Student: This site looks chemically mixed: oily leucines and a tryptophan sit close to tyrosines, arginines and glutamates. How can a small helical binder cover the greasy part without stranding charges or polar groups? The target is ribosomal RNA large subunit methyltransferase H, and these are the starting sequences.

Target: MKCRLIATGERAPSWVAQGFAEYQKRLSHWMPLELVEIEPGLRGKGRDAQRATDDEGRRVLAALPKNAYVVALDVPGRPLSSEQLAQRMEHWRGQGRDLALLIGGPEGHSAEVLKSASESWSIGPLTLPHMLVRLIVAEQLYRAAAMLANHPYHRA
Starting binder: QYSELERYVETLKYILDIVLENMAPTFKSEKEREKFQKEIEKDMQKYLRKEFGEDFTFKLDFDRYVRVRRR

Modelled complex:
């Protein structure tokens, strides 16, 4: 099973990219992880944020793998413990499809994107720094993969 | 109110301490690790100031503390 993380938003700082790449490398044995970045739509005075979100959504859908199992990261989605995420990863693997994980832009996902999602995942009730979301997702995926493989990972 | 924000900041420190520890074997020197850590701290302090209007001291020390103890 391959995973495509489709992240809408501005380019992350160098240290975020470095941290993400390390988890991406460690995940490669369990679940190859690919990052696809979607530039945010134009917003500003007099510009329609709904049109920007819809434009982002169309580009997200165009970036989906063929026959993807789609999981949207969304604040009202299902919160998952590390153990529950590991159980979901086994379920996703059982679909026989590539996985697409979607990170939305400033206003979240378009309605069209949410309609395409097979499920929604909330990584927490807190508003996170947008620059960190991809890194936190990669860490959570690695932690769950390590649990499934009985591989030791730092517990604090 | 402050306890909720303090808890949020501690959660971010905890996550980023784990990331820094995970990255530790990739650094060629302690100087390189310290540079990487300072970049995190700078960006997080800037974020917290902008988002909450307060000057937090955002310091990551978990991995560095563990390394010092081993010596």
């Amino acid at each position: 099973m391959k995973c495509r993380l489709i992240a809408t938003g501005e380019r992350a700082p160098s240290w975020v990219a470095q941290g993400f790449a390390e988890y991406q490398k460690r995940l490669s044995h369990w679940m190859p992880l690919e990052l696809v970045e979607i530039e945010p739509g134009l917003r500003g005075k007099g510009r329609d944020a709904q049109r920007a979100t819809d434009d982002e959504g169309r580009r997200v859908l165009a970036a989906l793998p063929k026959n993807a199992y789609v999981v949207a990261l969304d604040v009202p989605g299902r919160p998952l413990s590390s153990e529950q995420l590991a159980q979901r990863m086994e379920h996703w693997r059982g679909q026989g499809r590539d996985l697409a994980l979607l990170i939305g832009g400033p206003e979240g996902h378009s309605a069209e994107v949410l309609k395409s999602a097979s499920e929604s995942w909330s990584i927490g009730p807190l508003t996170l720094p947008h620059m960190l979301v991809r890194l936190i997702v990669a860490e959570q995926l690695y932690r769950a993969a390590a649990m499934l493989a009985n591989h030791p990972y730092h517990r604090a | 109110q402050y306890s909720e924000l303090e808890r949020y900041v501690e959660t971010l420190k905890y996550i980023l301490d784990i990331v820094l520890e995970n990255m530790a074997p990739t650094f060629k020197s302690e100087k390189e690790r310290e540079k990487f850590q300072k970049e995190i701290e700078k960006d997080m302090q800037k974020y917290l100031r902008k988002e909450f209007g307060e000057d937090f001291t955002f310091k990551l020390d978990f991995d560095r503390y563990v390394r010092v103890r081993r010596r």

Tutor: Start with how the binder sits. Its helix 1 runs past the target's L126, L132 and L135 towards E22 and R26, while its helix 2 covers W15 and P129. Everything here is computed, not measured: a model predicts the structures and scores their interfaces to estimate changes in binding. Whether any design binds in reality is unknown.

Student: Take M44 on the binder's helix 2, which packs on the target's L132. What does the substitution M44K do?

Tutor: It is predicted to be severely damaging, so M44 stays. The model finds no reliable placement for K44, and the packing on L132 is no longer assured. A likely reason is that a charged side chain suits this oily surface poorly.

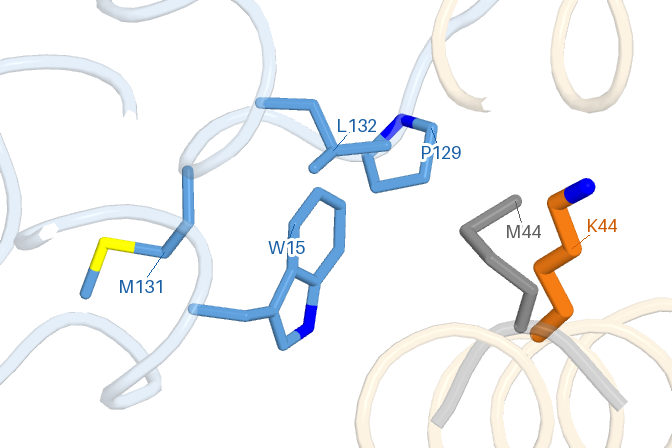
M44K beside the target's W15, P129, M131 and L132, with the old side chain gray, the new one orange and the target's residues blue. Each close-up shows one of several predicted models, with close polar atoms joined by dashes; the discussion ignores those that don't recur across predictions.

Student: On helix 1, E21 hydrogen-bonds to the target's H154. What about E21L?

Tutor: It is predicted to be tolerated, with binding about unchanged, and the current lead keeps E21. L21 makes no lasting contact with the target, so the bond to H154 seems to contribute little.

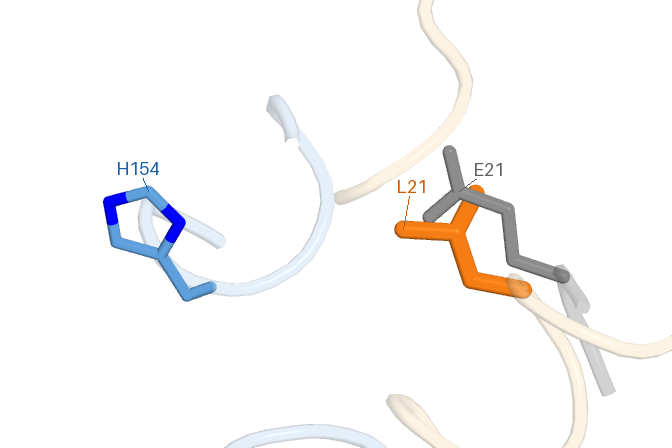
E21L near the target's H154.

Student: The next candidate combines L16W on helix 1 with F36T and Y47I on helix 2. L16 packs on the target's W15 and L132, F36 on W15 and Q18, and Y47 on P129.

Tutor: Together they are predicted to impair binding, and none is kept. W16 loses its steady contacts and T36 only grazes W15, whereas I47 packs on P129, M131 and L132. The binder also shifts, with V19 losing L135. The smaller, more polar T36 probably covers W15 less well, but the three effects can't be separated.

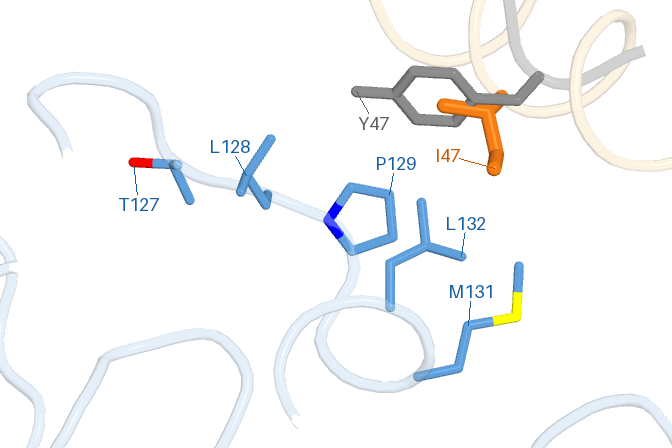
Y47I against the target's T127, L128, P129, M131 and L132.

Student: E39 and D43, both on helix 2, pack on the target's W15, and D43 also hydrogen-bonds to it. How does E39L with D43E fare?

Tutor: Predicted affinity falls, so both original residues remain. L39 and E43 still pack on W15, but the hydrogen bond from position 43 is gone. E43 keeps the charge on a longer side chain, and that extra length may cost the bond. E39L could also contribute to the fall.

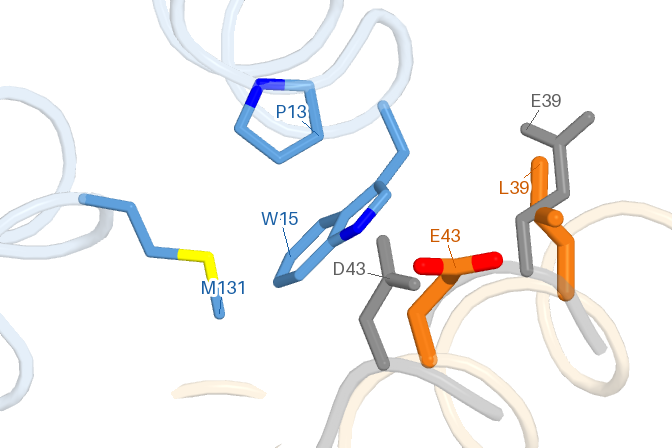
E39L and D43E around the target's P13, W15 and M131.

Student: N22 on helix 1 packs on the target's Y23 and hydrogen-bonds to R26 through both its side chain and its backbone. What happens with N22G?

Tutor: This candidate outperforms its parent in silico, and G22 joins the current lead. The side chain's contacts disappear, while the backbone hydrogen bond to R26 remains. The contacts alone don't explain a gain. Perhaps a very small residue simply fits better here.

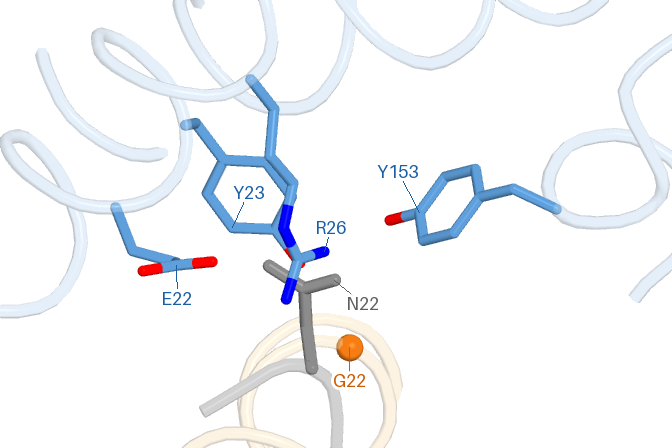
N22G near the target's E22, Y23, R26 and Y153.

Student: Further up helix 1, Y8 packs on the target's L126 and hydrogen-bonds to the backbone of T127, while L12 packs on P129. Can both become isoleucine, as Y8I and L12I?

Tutor: The pair is predicted to be damaging, and the current lead is unchanged. I12 still packs on P129, but I8 has only marginal contact with L126 and T127. Isoleucine has no polar group to replace tyrosine's hydrogen bond, which may explain part of the loss. New packing by I15 on L128 and by I18 on E139 doesn't compensate.

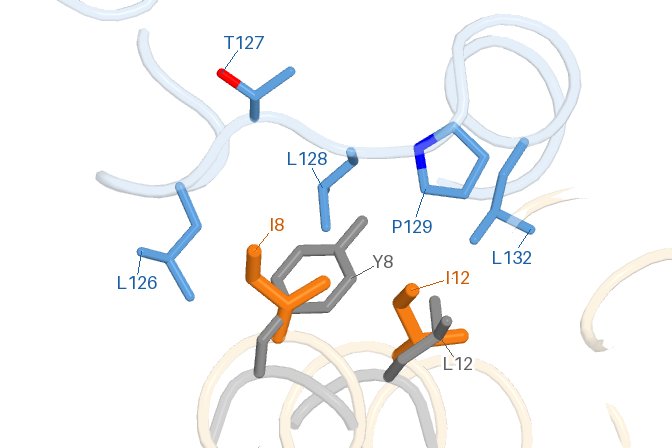
Y8I and L12I by the target's L126, T127, L128, P129 and L132.

Student: What if position 8 stays aromatic, as Y8F, and position 22 becomes large, as G22Y?

Tutor: That candidate underperforms the current lead in silico, so Y8 and G22 stay. F8 packs on the target's L126 and L128 but loses the hydrogen bond to T127's backbone. Y22 gains a great deal of contact, with E22, Y23, R26, Y142 and Y153, yet binding is still predicted to weaken. The missing hydroxyl of F8 is one plausible cause; the bulk of Y22 is another.

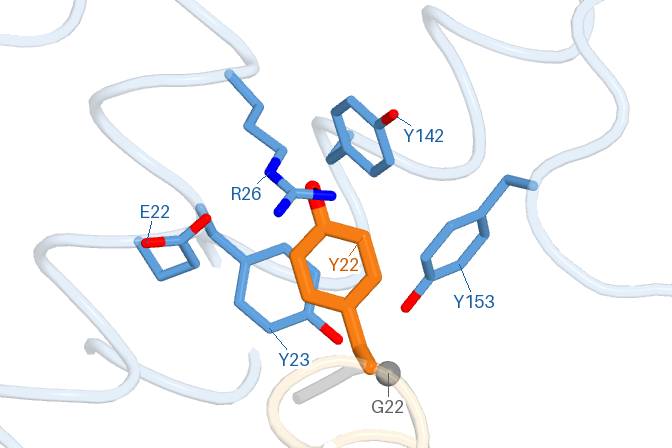
G22Y among the target's E22, Y23, R26, Y142 and Y153.

Student: Now three at once: T11A and T26A on helix 1, with F36Y on helix 2. T11 packs on the target's L126, T26 on E22, and F36 on W15 and Q18.

Tutor: Together they are predicted to improve binding, and all three enter the current lead. A11 and A26 keep their predecessors' contacts. Y36 keeps the packing on W15 and Q18, and its side chain adds a hydrogen bond to W15's backbone. That added polar contact is a reasonable explanation, though no candidate tests F36Y alone.

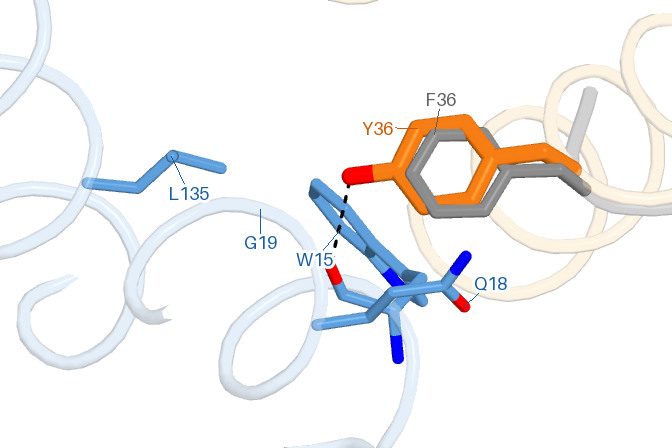
F36Y beside the target's W15, Q18, G19 and L135.

Student: The next set is E21Q on helix 1 with E39S and Y47P on helix 2. In the current lead, E21 only grazes the target's A156, E39 packs on W15, and Y47 on P129.

Tutor: The set is predicted to be neutral, and it isn't adopted. Q21 and P47 make no lasting contact, while S39 still packs on W15. The lost packing on P129 may therefore matter little, unless another substitution offsets it.

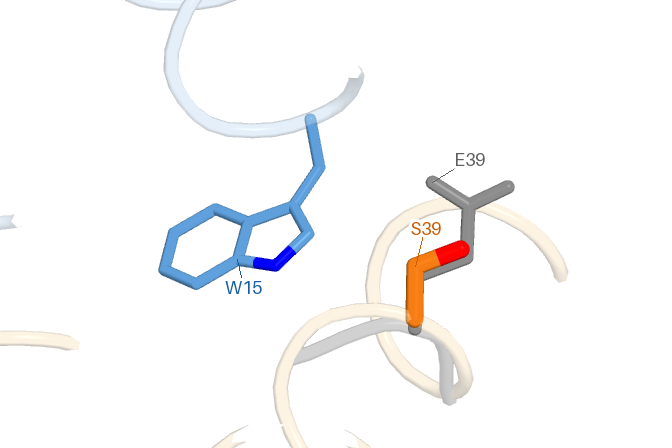
E39S next to the target's W15.

Student: Along helix 1, V19 packs on the target's L135, and G22 keeps its backbone hydrogen bond to R26. What do V19K, E21Y and G22A do together?

Tutor: Predicted affinity falls sharply, and all three are left out. K19 gains a salt bridge with E139 and packs on it and I136, but the contact with L135 is lost. Y21 finds no steady partner. A22 keeps the bond to R26 and adds packing on Y153. Placing a charge where V19 met a leucine is a likely problem, though the fall can't be assigned to one substitution.

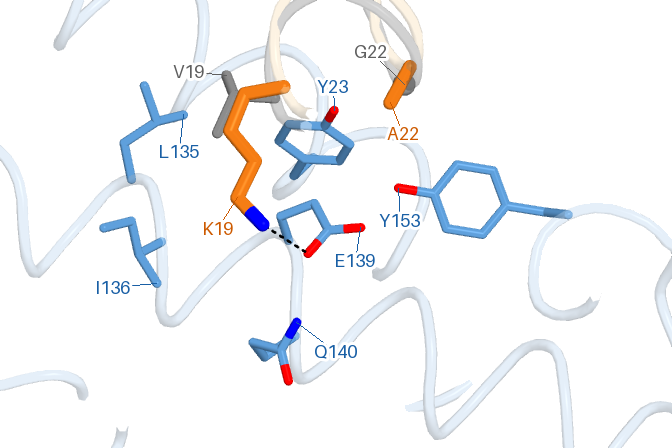
V19K and G22A near the target's Y23, L135, I136, E139, Q140 and Y153.

Student: Q1 lies in a loop without target contact, Y8 is as before, and I18 on helix 1 grazes the target's Y23, E139 and R143. How about Q1G, Y8T and I18R?

Tutor: Binding is predicted to stay about level, so the current lead stands. T8 loses the tyrosine's packing but still hydrogen-bonds to T127, perhaps because it retains a polar group. R18 packs on R143 despite their like charges. Any individual gains and losses may be cancelling out.

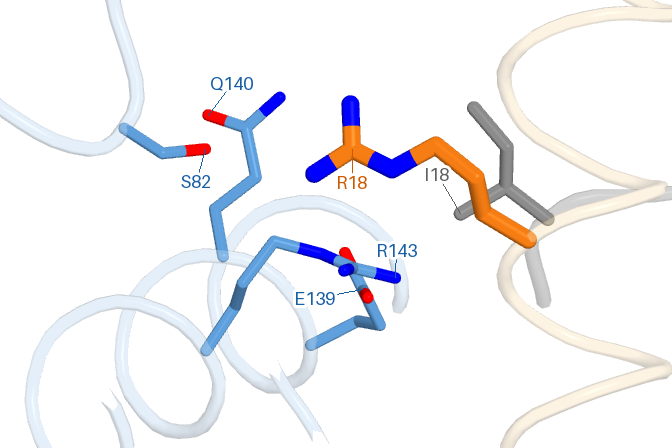
I18R near the target's S82, E139, Q140 and R143.

Student: A26 packs on the target's E22. What if it shrinks further, as A26G, alongside E21Q?

Tutor: This is predicted to be strongly damaging, and neither is kept. G26 hardly touches E22, and contacts vanish elsewhere: L23's predecessor M23 loses E22, Y36 loses its hydrogen bond to W15's backbone, and E39 loses W15. Since E21Q also appears in a neutral candidate, A26G is the likelier culprit, perhaps because glycine has no side chain to pack.

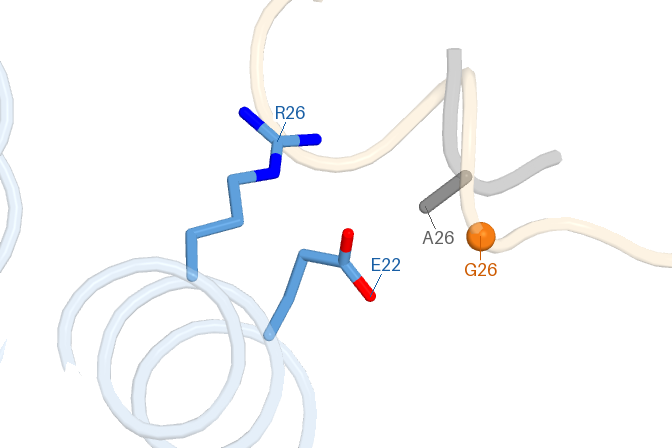
A26G by the target's E22 and R26.

Student: Can I18R be judged alone?

Tutor: Yes, and it is predicted to be tolerated, with no clear change; I18 remains. R18 again packs on the target's R143 with like charges close together, while M44 loses W15. Any benefit of the new packing may be offset by charge repulsion.

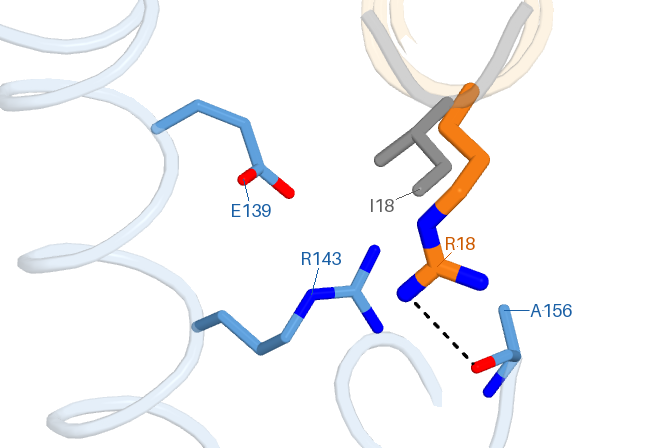
I18R near the target's E139, R143 and A156.

Student: And R71K, in the loop at the binder's end?

Tutor: It makes no appreciable difference in the prediction, and R71 stays. Neither residue has steady contact with the target, and both carry a positive charge, so a flat result is unsurprising.

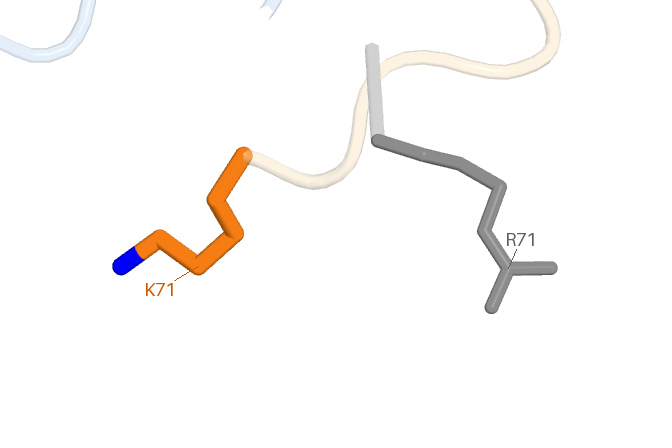
R71K at the binder's end, with no target residue close enough to be drawn.

Student: Next is E21D on helix 1 with R70Y on helix 3. E21 grazes the target's A156, and R70 has no steady contact.

Tutor: Predicted binding holds about steady, without a reason to replace the current lead. D21 still only grazes A156. Y70 gains packing on H151 and Y153, but neighbouring R69 loses its packing on A156. That exchange may explain the lack of net gain.

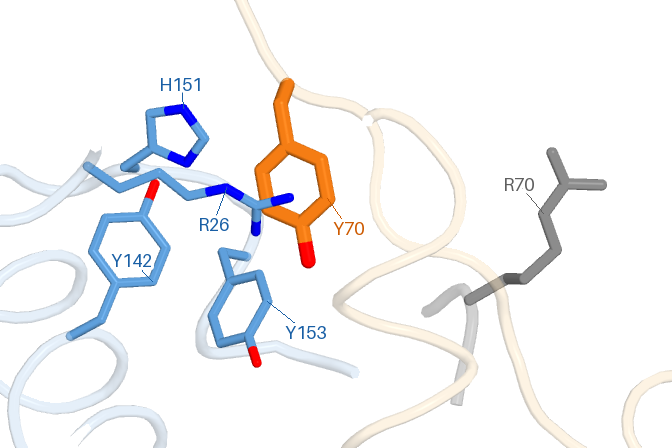
R70Y near the target's R26, Y142, H151 and Y153.

Student: M23 on helix 1 packs on the target's G19, E22 and Y23, while E54 sits in a loop away from the target. What about M23L with E54P?

Tutor: The pair is predicted to be advantageous, and both substitutions join the current lead. L23 packs on the same three residues, P54 touches nothing on the target, and L16 even loses its packing on W15. The contacts don't explain the improvement, nor show which substitution brings it.

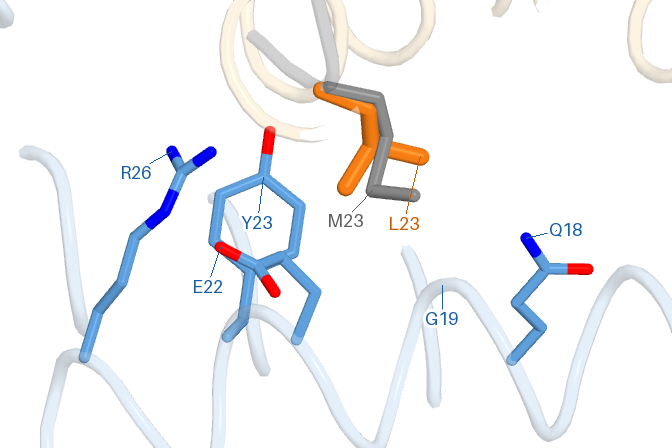
M23L against the target's Q18, G19, E22, Y23 and R26.

Student: Does I18R behave the same when joined by I40V and E51K on helix 2? I40 packs on the target's W15, and E51 has no steady contact.

Tutor: No, this candidate is predicted to impair binding, and the current lead holds. R18 again packs on R143, V40 still packs on W15, and K51 remains without contact. R69 loses both its packing on A156 and its hydrogen bond to that residue's backbone. With I18R neutral alone in an earlier lead, the smaller V40 is one suspect, but E51K or the changed background could matter.

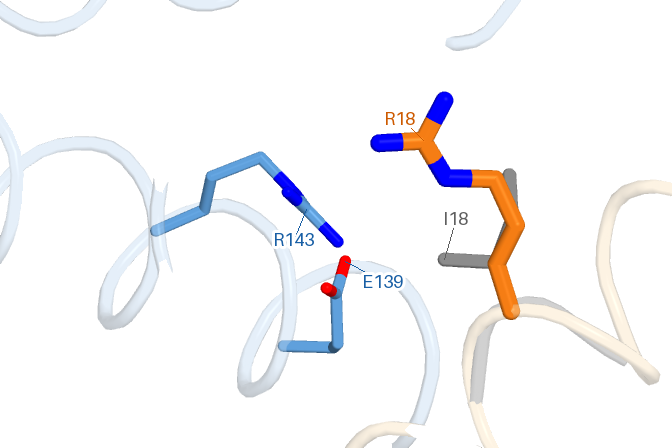
I18R beside the target's E139 and R143.

Student: V19 could stay oily but grow, as V19I, with Q37K on helix 2, where Q37 has no steady contact.

Tutor: Predicted affinity drops, so V19 and Q37 stay. I19 packs on L135 and adds I136 and E139, while K37 touches nothing steadily. R69 again loses both contacts with A156. The larger I19 may disturb the fit, but Q37K isn't excluded.

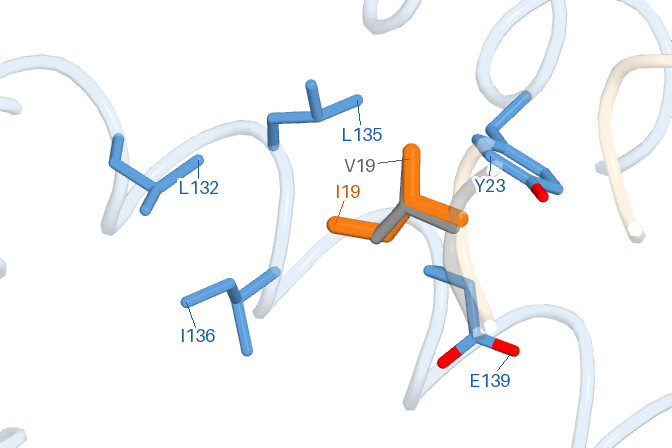
V19I near the target's Y23, L132, L135, I136 and E139.

Student: What about E39D alone, which keeps the charge but shortens the side chain over the target's W15?

Tutor: It is predicted to be damaging, and E39 is retained. D39 still packs on W15, so the listed contacts don't account for the drop. The shorter side chain may simply fit less well.

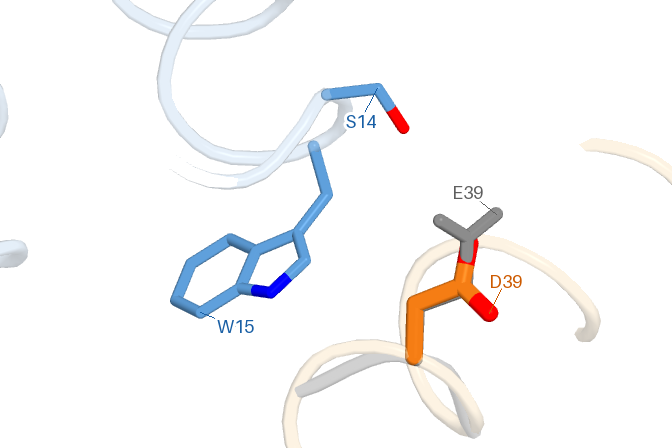
E39D by the target's S14 and W15.

Student: Where does that leave the best design?

Tutor: It is the lead carrying N22G, T11A, T26A, F36Y, M23L and E54P, with a predicted affinity far above the start's.

Final binder: QYSELERYVEALKYILDIVLEGLAPAFKSEKEREKYQKEIEKDMQKYLRKEFGPDFTFKLDFDRYVRVRRR

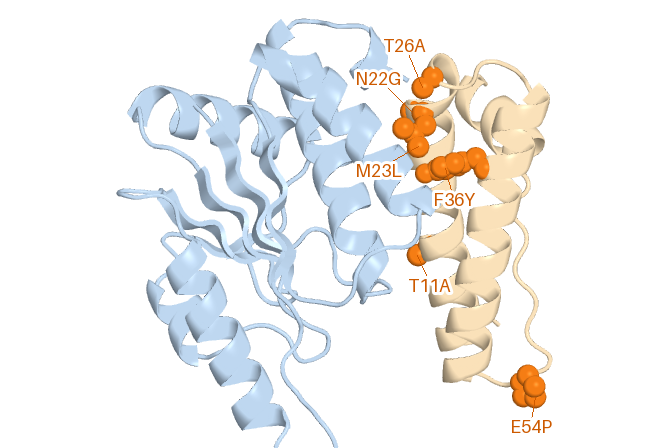
The whole final complex, target pale blue and binder pale orange, with side chains that differ from the start as orange spheres.

Student: So what does this target want from a binder?

Tutor: The predictions favor an oily helix 1 face, with L16 and V19 against the target's L132 and L135. At 19, both a charged and a larger oily replacement appear in weaker candidates, though never alone. Position 8 seems to want a side chain that can hydrogen-bond at T127: the candidates with isoleucine or phenylalanine fall, while the one with threonine holds level.

Towards the target's E22 and R26, small residues look best. G22 improves the design by itself, and the candidates with tyrosine or alanine there do worse, with other substitutions present. A26 seems small enough, since the candidate with glycine falls sharply. L23 suits the neighbouring surface, but its own benefit is unproven.

On helix 2, W15 favors an aromatic residue with a polar group at 36, and D43 for its hydrogen bond. E39 is best left alone: aspartate hurts by itself, although serine is tolerated in company. M44 should stay oily, as lysine there is strongly damaging. Positions 21 and 71 look forgiving, and arginine at 18 is neutral alone. Above all, more contact isn't automatically better: Y22 and I19 both gain packing in candidates predicted to bind less well.